Editing a nanobody against a secreted Streptomyces protein

The target, a secreted protein from Streptomyces: MKIRRTLTAAVMLGASAVVPTAGAAVAASAPASAARIAAVDCDWDIEGREGIRHMHYKAGATFRGGPYSECDGYKQPNQGWAHATCYYYNPARGTKWFWSPDWTSWVYSGNVTFPYGDEPTRRC

The starting binder, a 123-residue nanobody: QVQLQESGGGLVQAGGSLRVSCAASGRKKRIFAMAWFRQAPGKEREFLAAMIANIIAKYGDSVRGRFTISRDYAKNSVDLQLDGLRPEDTAVYYCAARSKVTLGVGESDFAYWGQGTQVTVSS

The site on the target combines an acidic loop (D43, W44, D45, E47), a loop running from P101 to W103, and strand residues including R64, G73, Y74, T104 and S105. At the start, the binder's CDR1 loop sends R30 toward the acidic stretch and rests F32 against target W103. CDR2 also gathers around W103, while V101 and L103 of CDR3 meet target Y74. Numbering runs sequentially along each chain and follows no antibody scheme. All structures and outcomes here are computed predictions about the interface, not measurements.

1. Computed for R30Y/F32I/S99K: weaker binding to the target. In the parent sequence, meaning the best design so far, R30 forms a salt bridge with target D43, S99 hydrogen-bonds to that same aspartate, and F32 lies against target W103. The candidate cannot be placed reliably, so its contacts are unknown. Losing the arginine's charge beside an acidic loop is a plausible cost, though the edits cannot be judged separately.

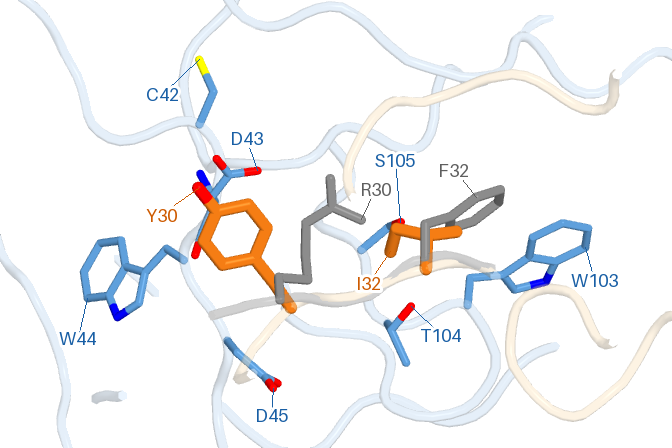
R30Y/F32I laid onto the parent's pose near target D43, D45 and W103, with old side chains gray, new ones orange and target residues blue. These views use one predicted model apiece and draw its polar contacts as dashes; the description keeps to bonds found in a majority of the models.

2. Due to R27D/R30M/A53W, the predicted interaction is severely undermined. Binder R27 has no stable contact to lose, but methionine cannot reproduce R30's salt bridge or its hydrogen bonds to the backbone of target G65 and T104. Tryptophan may also be too large where binder A53 meets target W103. No dependable arrangement emerges to test either idea, and the starting design remains the parent sequence.

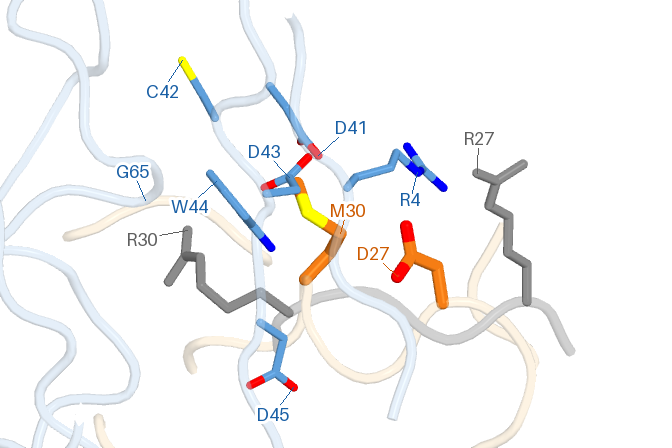
R30M and R27D laid onto the parent's pose, with target D43, W44, D45 and G65.

3. The K29Y/I31K/F32N candidate's predicted affinity decreases. In the parent sequence, K29 leans on target D43, I31 grazes target T104, and F32 contacts target W103. The candidate's placement is uncertain even with R30 intact, which suggests that the rest of CDR1 matters too. Asparagine, for instance, offers a tryptophan much less nonpolar surface than phenylalanine does.

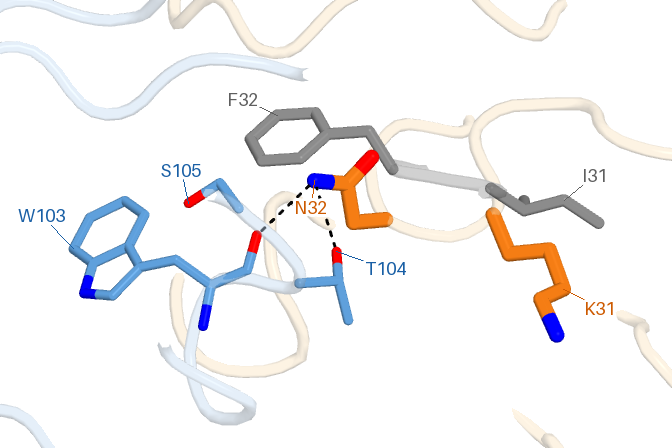
I31K and F32N beside target W103, T104 and S105.

4. R27E/I56Y/V101R is predicted to be favorable for binding. Where binder V101 touched target G73 and Y74, the longer R101 lies along R64, G65 and G73 and hydrogen-bonds to S105 and the T104 backbone. Binder Y56 gives up the contact with target W103, and position 27 stays out of steady contact. The binder shifts, and its R30 leaves target W44 and D45. The new polar contacts may outweigh these losses, but no edit is isolated. This candidate becomes the parent sequence.

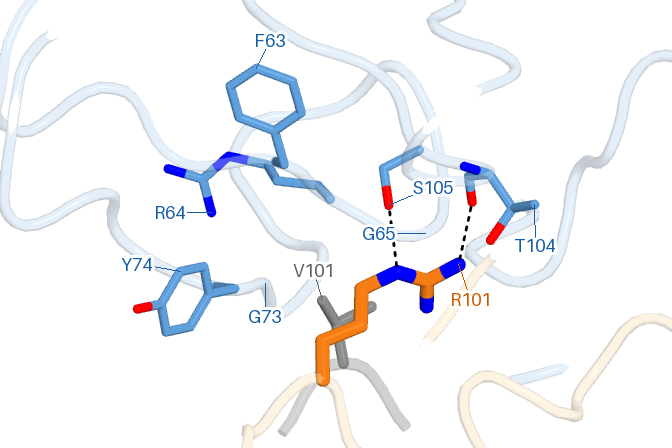
V101R with target R64, G65, G73, Y74, T104 and S105.

5. E27R/R101F/G106S is likely, relative to the parent sequence, to be very detrimental to modelled binding. Neither E27 nor G106 steadily touches the target, so the only direct contacts at stake belong to R101. Phenylalanine's side chain cannot supply the hydrogen bonds to target T104 and S105. That may be why no convincing complex is found, although the charge reversal at binder position 27 could contribute.

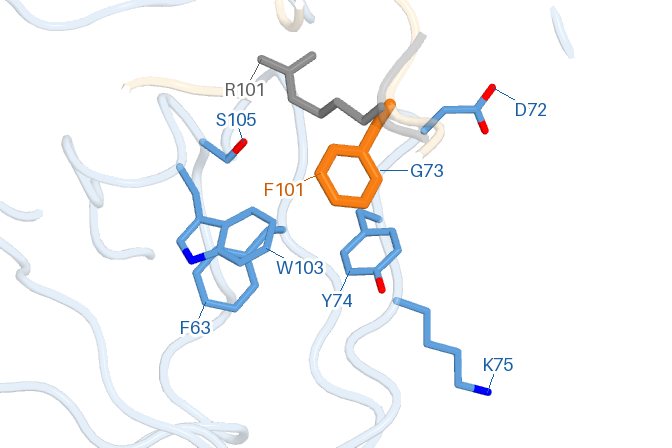
R101F laid onto the parent's pose, with target F63, G73, Y74 and S105.

6. Computed for K29S/N54K/L103Y: much weaker binding, with no trustworthy placement. Each CDR has a contact residue altered. Binder K29 had engaged target D43 and D45, N54 had hydrogen-bonded to the backbone of target P101 and D102, and L103 had rested on target Y74. Asparagine's short amide suits close backbone bonding, which a long, flexible lysine may fail to reproduce.

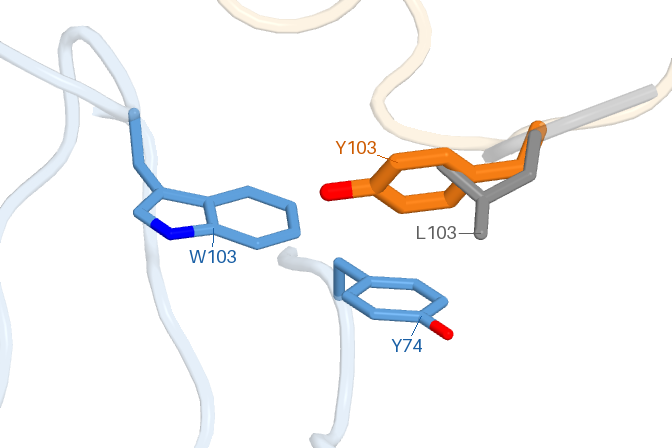
L103Y laid onto the parent's pose beside target Y74 and W103.

7. With R30S/F32Y/R101I, the modelled interaction is greatly undermined. Serine shortens the binder side chain that meets target D43, tyrosine adds a hydroxyl to the ring against target W103, and isoleucine removes R101's hydrogen-bonding group. The new contacts cannot be established. Removing both arginines from a binder facing an acidic site may be part of the cost.

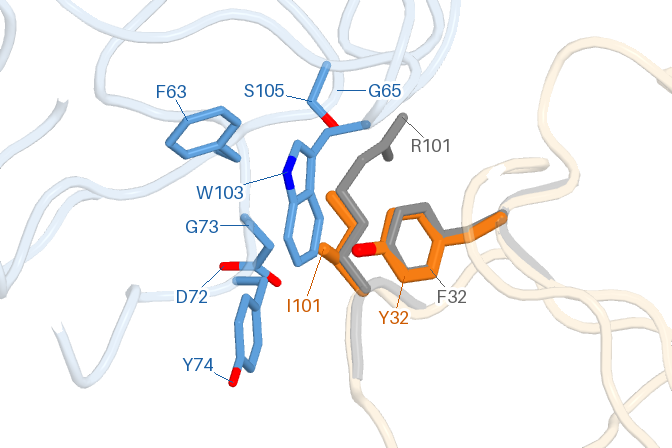
R101I and F32Y laid onto the parent's pose, with target G73, Y74, W103 and S105.

8. The R30S/F32L/A53S candidate's predicted affinity falls sharply, and its position on the target is unresolved. Binder F32 and A53 both contact target W103 in the parent sequence. Trading an aromatic ring for leucine and a methyl group for a polar side chain could spoil that nonpolar fit, while R30S again removes a positive charge near target D43.

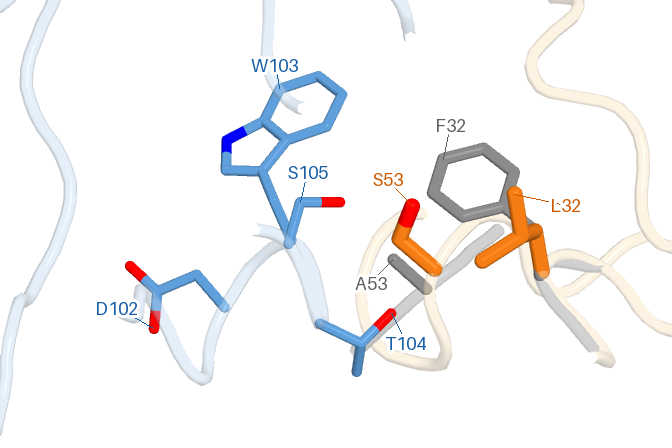
A53S and F32L laid onto the parent's pose near target D102, W103 and T104.

9. E27I/F32Y/L103Q is predicted to be strongly unfavorable for binding. Glutamine puts a polar amide where binder L103 offered hydrocarbon to target Y74, and tyrosine brings a hydroxyl into F32's place beside target W103. Burying polar groups without partners is costly, which could explain the result, but the modelled complex is too uncertain to show it.

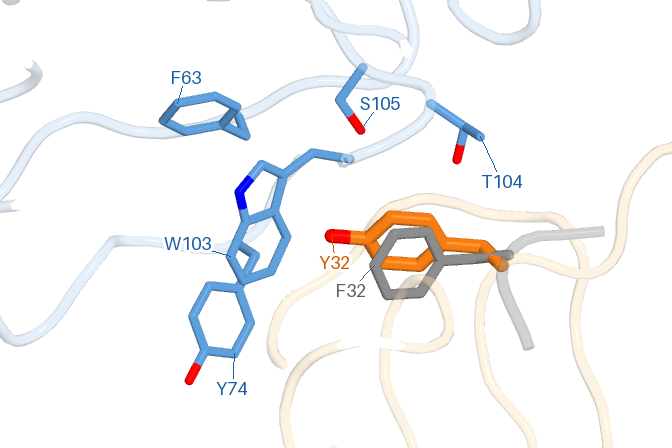
F32Y with target F63, Y74, W103, T104 and S105.

10. E27S/F32Y/L103I is expected to be highly detrimental relative to the parent sequence. Binder position 103, the partner of target Y74, stays hydrophobic this time, yet the candidate again finds no reliable fit. Glutamine's polarity therefore cannot explain both results. The shared F32Y and loss of E27 are suspects, although isoleucine's different branching could also matter. Candidate 4 remains the parent sequence.

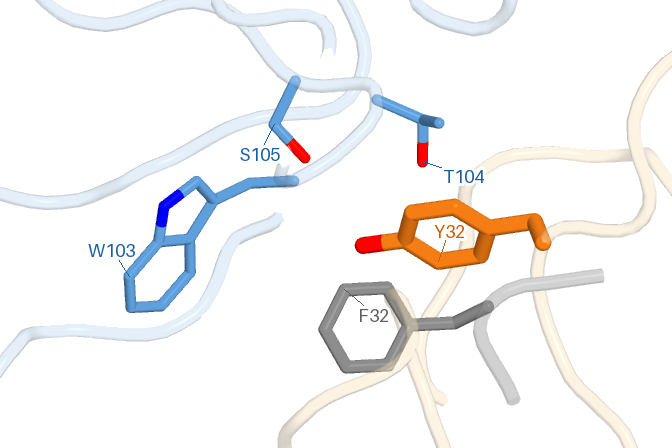
F32Y beside target W103, T104 and S105.

11. Computed for Y56K/K58E/R101V: tighter binding to the target. Binder K56 reaches target W103, which Y56 did not; lysine's long hydrocarbon stem and positive tip can both suit an aromatic ring. E58 makes no lasting contact, and V101 returns to target Y74. Elsewhere, binder R30 gains hydrogen bonds to the backbone of target C42 and G65, while F32 moves from target W103 to Y74. The hydrogen bonds of R101 thus appear dispensable in this combination, which becomes the parent sequence.

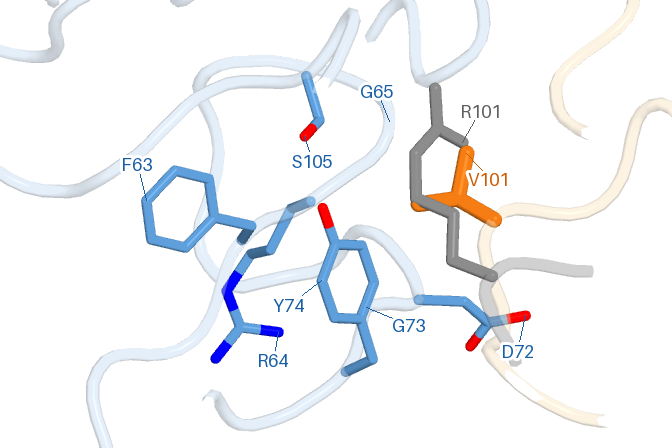
R101V with target R64, G65, G73, Y74 and S105.

12. Due to E27R/K56I/A111D, the predicted interaction is badly undermined. Binder I56 touches target W103 as K56 did, and positions 27 and 111 have no steady partner before or after. Binder F32 loses target Y74 and A53 loses target T104, but other contacts form, including K29 with target D43. These exchanges do not readily explain so large a drop.

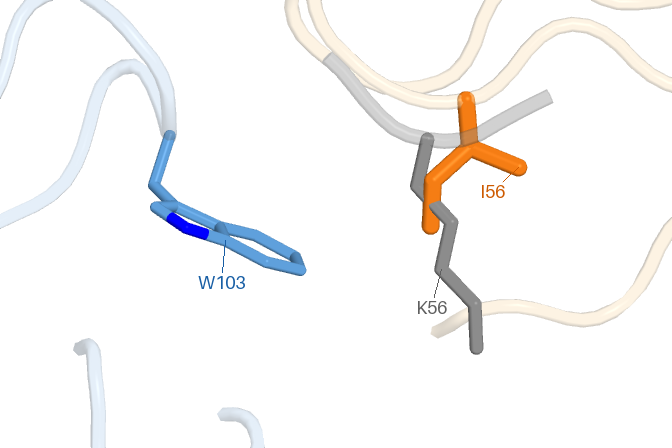
K56I beside target W103.

13. The I55T/K100R/L103V candidate's predicted affinity is roughly maintained. Binder T55 keeps the contacts with target D102 and W103, and V103 keeps target Y74. R100 forms a salt bridge with target D72, which K100 only brushed, while the binder's framework Y73 loses its hydrogen bond to target D45. Gains and losses may cancel, so an added salt bridge is no guarantee of improvement. These edits are not carried forward.

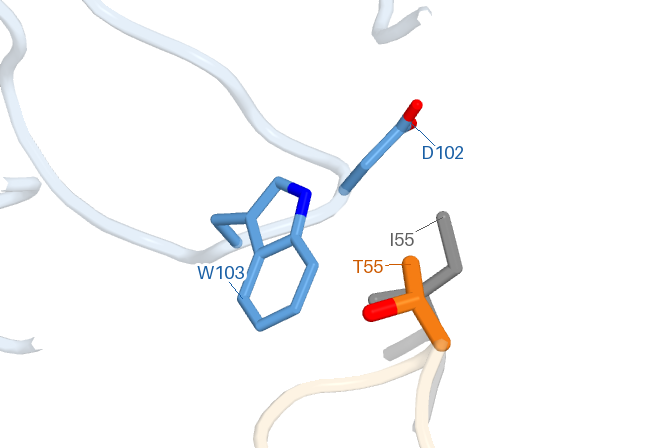
I55T beside target D102 and W103.

14. R30H/F32L/L103I is computed to be very unfavorable for binding. In the parent sequence, R30 pairs with target D43 and hydrogen-bonds to the backbone of C42, W44, G65 and T104. Histidine is shorter and mostly uncharged, so it is unlikely to sustain that network. The other edits both reshape side chains touching target Y74, and without a credible placement the blame cannot be divided.

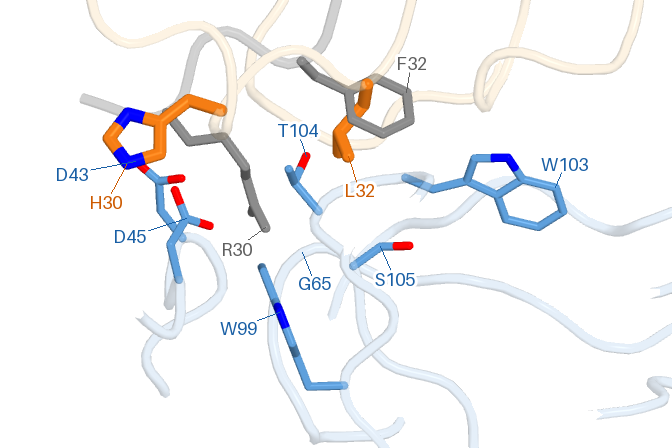
R30H and F32L with target D43, D45, G65, W103 and T104.

15. K29E/R30Y/N54F is expected to do great harm to binding relative to the parent sequence. K29E brings a negative charge near target D43, R30Y removes that aspartate's salt-bridge partner, and N54F removes the amide that bonds to the backbone of target P101. The resulting geometry is unclear, but each edit plausibly works against the polar chemistry of the site.

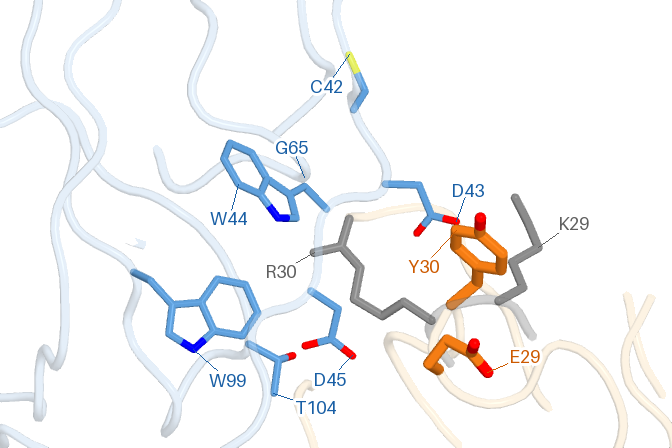
R30Y and K29E laid onto the parent's pose, with target D43, W44, D45 and G65.

16. Computed for I55V/V101S/D109E: tighter binding to the target. Binder V55 retains target D102 and W103, the small S101 touches target G73 as well as Y74, and position 109 still has no regular partner. Contacts also change in CDR1, where K28 gains a salt bridge with target E47 and K29 settles against D43. Binder R30 exchanges its salt bridge with D43 for a bond between their backbones. The benefit may therefore be partly indirect. This candidate becomes the parent sequence.

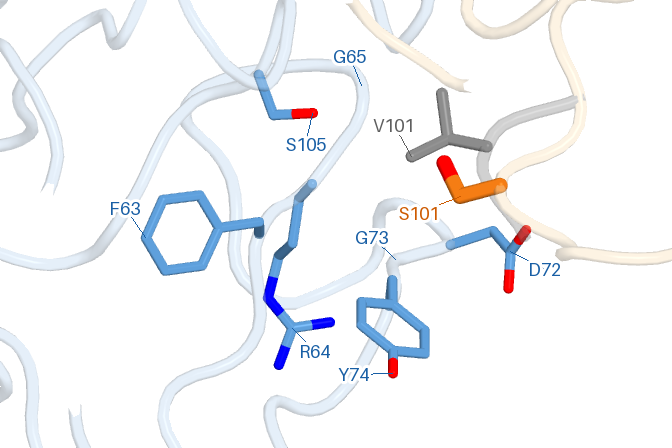
V101S with target F63, G65, G73, Y74 and S105.

17. With A57T/S101V/A111D, the modelled interaction is undermined. Binder V101 meets target G65 and Y74 where serine met G73 and Y74, while T57 and D111 make no persistent contact. The binder shifts, and its R30 regains the salt bridge with target D43 as K29 loses its own. This partial reversal hints that position 101 influences how CDR1 sits, but A111D, also present in candidate 12, could be responsible for the decline. The parent sequence is retained.

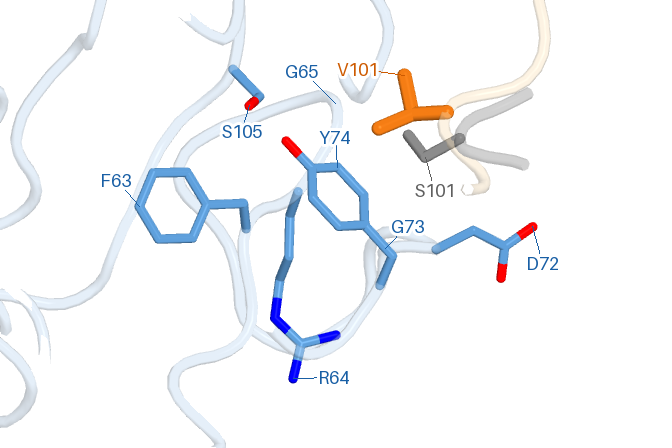
S101V with target F63, G65, G73, Y74 and S105.

The best design overall is candidate 16: QVQLQESGGGLVQAGGSLRVSCAASGEKKRIFAMAWFRQAPGKEREFLAAMIANVKAEYGDSVRGRFTISRDYAKNSVDLQLDGLRPEDTAVYYCAARSKSTLGVGESEFAYWGQGTQVTVSS

It differs from the start by R27E/I55V/I56K/K58E/V101S/D109E and is predicted to bind far better, although confidence in its modelled interface is only moderate.

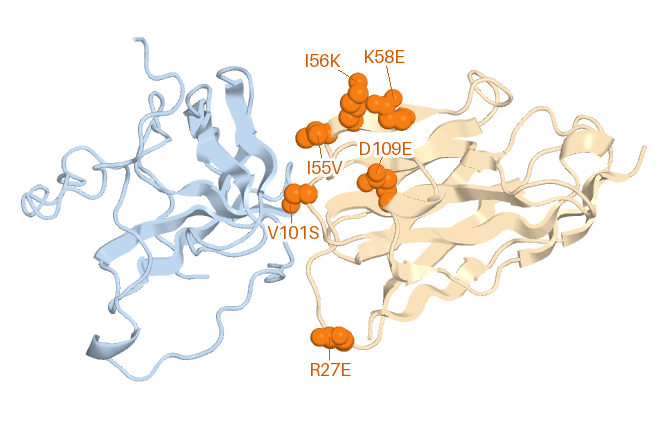
The whole final complex, with the target pale blue, the binder pale orange and side chains that differ from the start as orange spheres.

The predictions favor a positively charged CDR1 segment facing the target's acidic loop. Binder K28 pairs with target E47 and K29 with D43, while R30 lies across target D43, W44, D45 and G65 and hydrogen-bonds to T104 and S105. Around target W103, they favor phenylalanine at binder position 32, a small alanine at 53 and a compact side chain such as valine at 55, with N54 bonding to the backbone of target P101 and D102.

At target G73 and Y74, the favored binder residues are serine at 101 and leucine at 103. Position 101 follows no simple size rule, since arginine, valine and serine each arrive in an improved candidate. Valine at 103 is tolerated in one combination. Binder E27, E58 and E109 accompany gains without steady target contacts, so their own contributions are unknown.

The predictions argue against replacing binder R30 or F32, even with related residues, since every candidate that does so fares worse. The same holds, on fewer examples, for replacing K29, A53 or N54, removing E27, or introducing A111D. Because the edits always come in groups, these are patterns across combinations. The best supported is to preserve basic side chains toward the acidic loop and nonpolar contact with target W103 and Y74.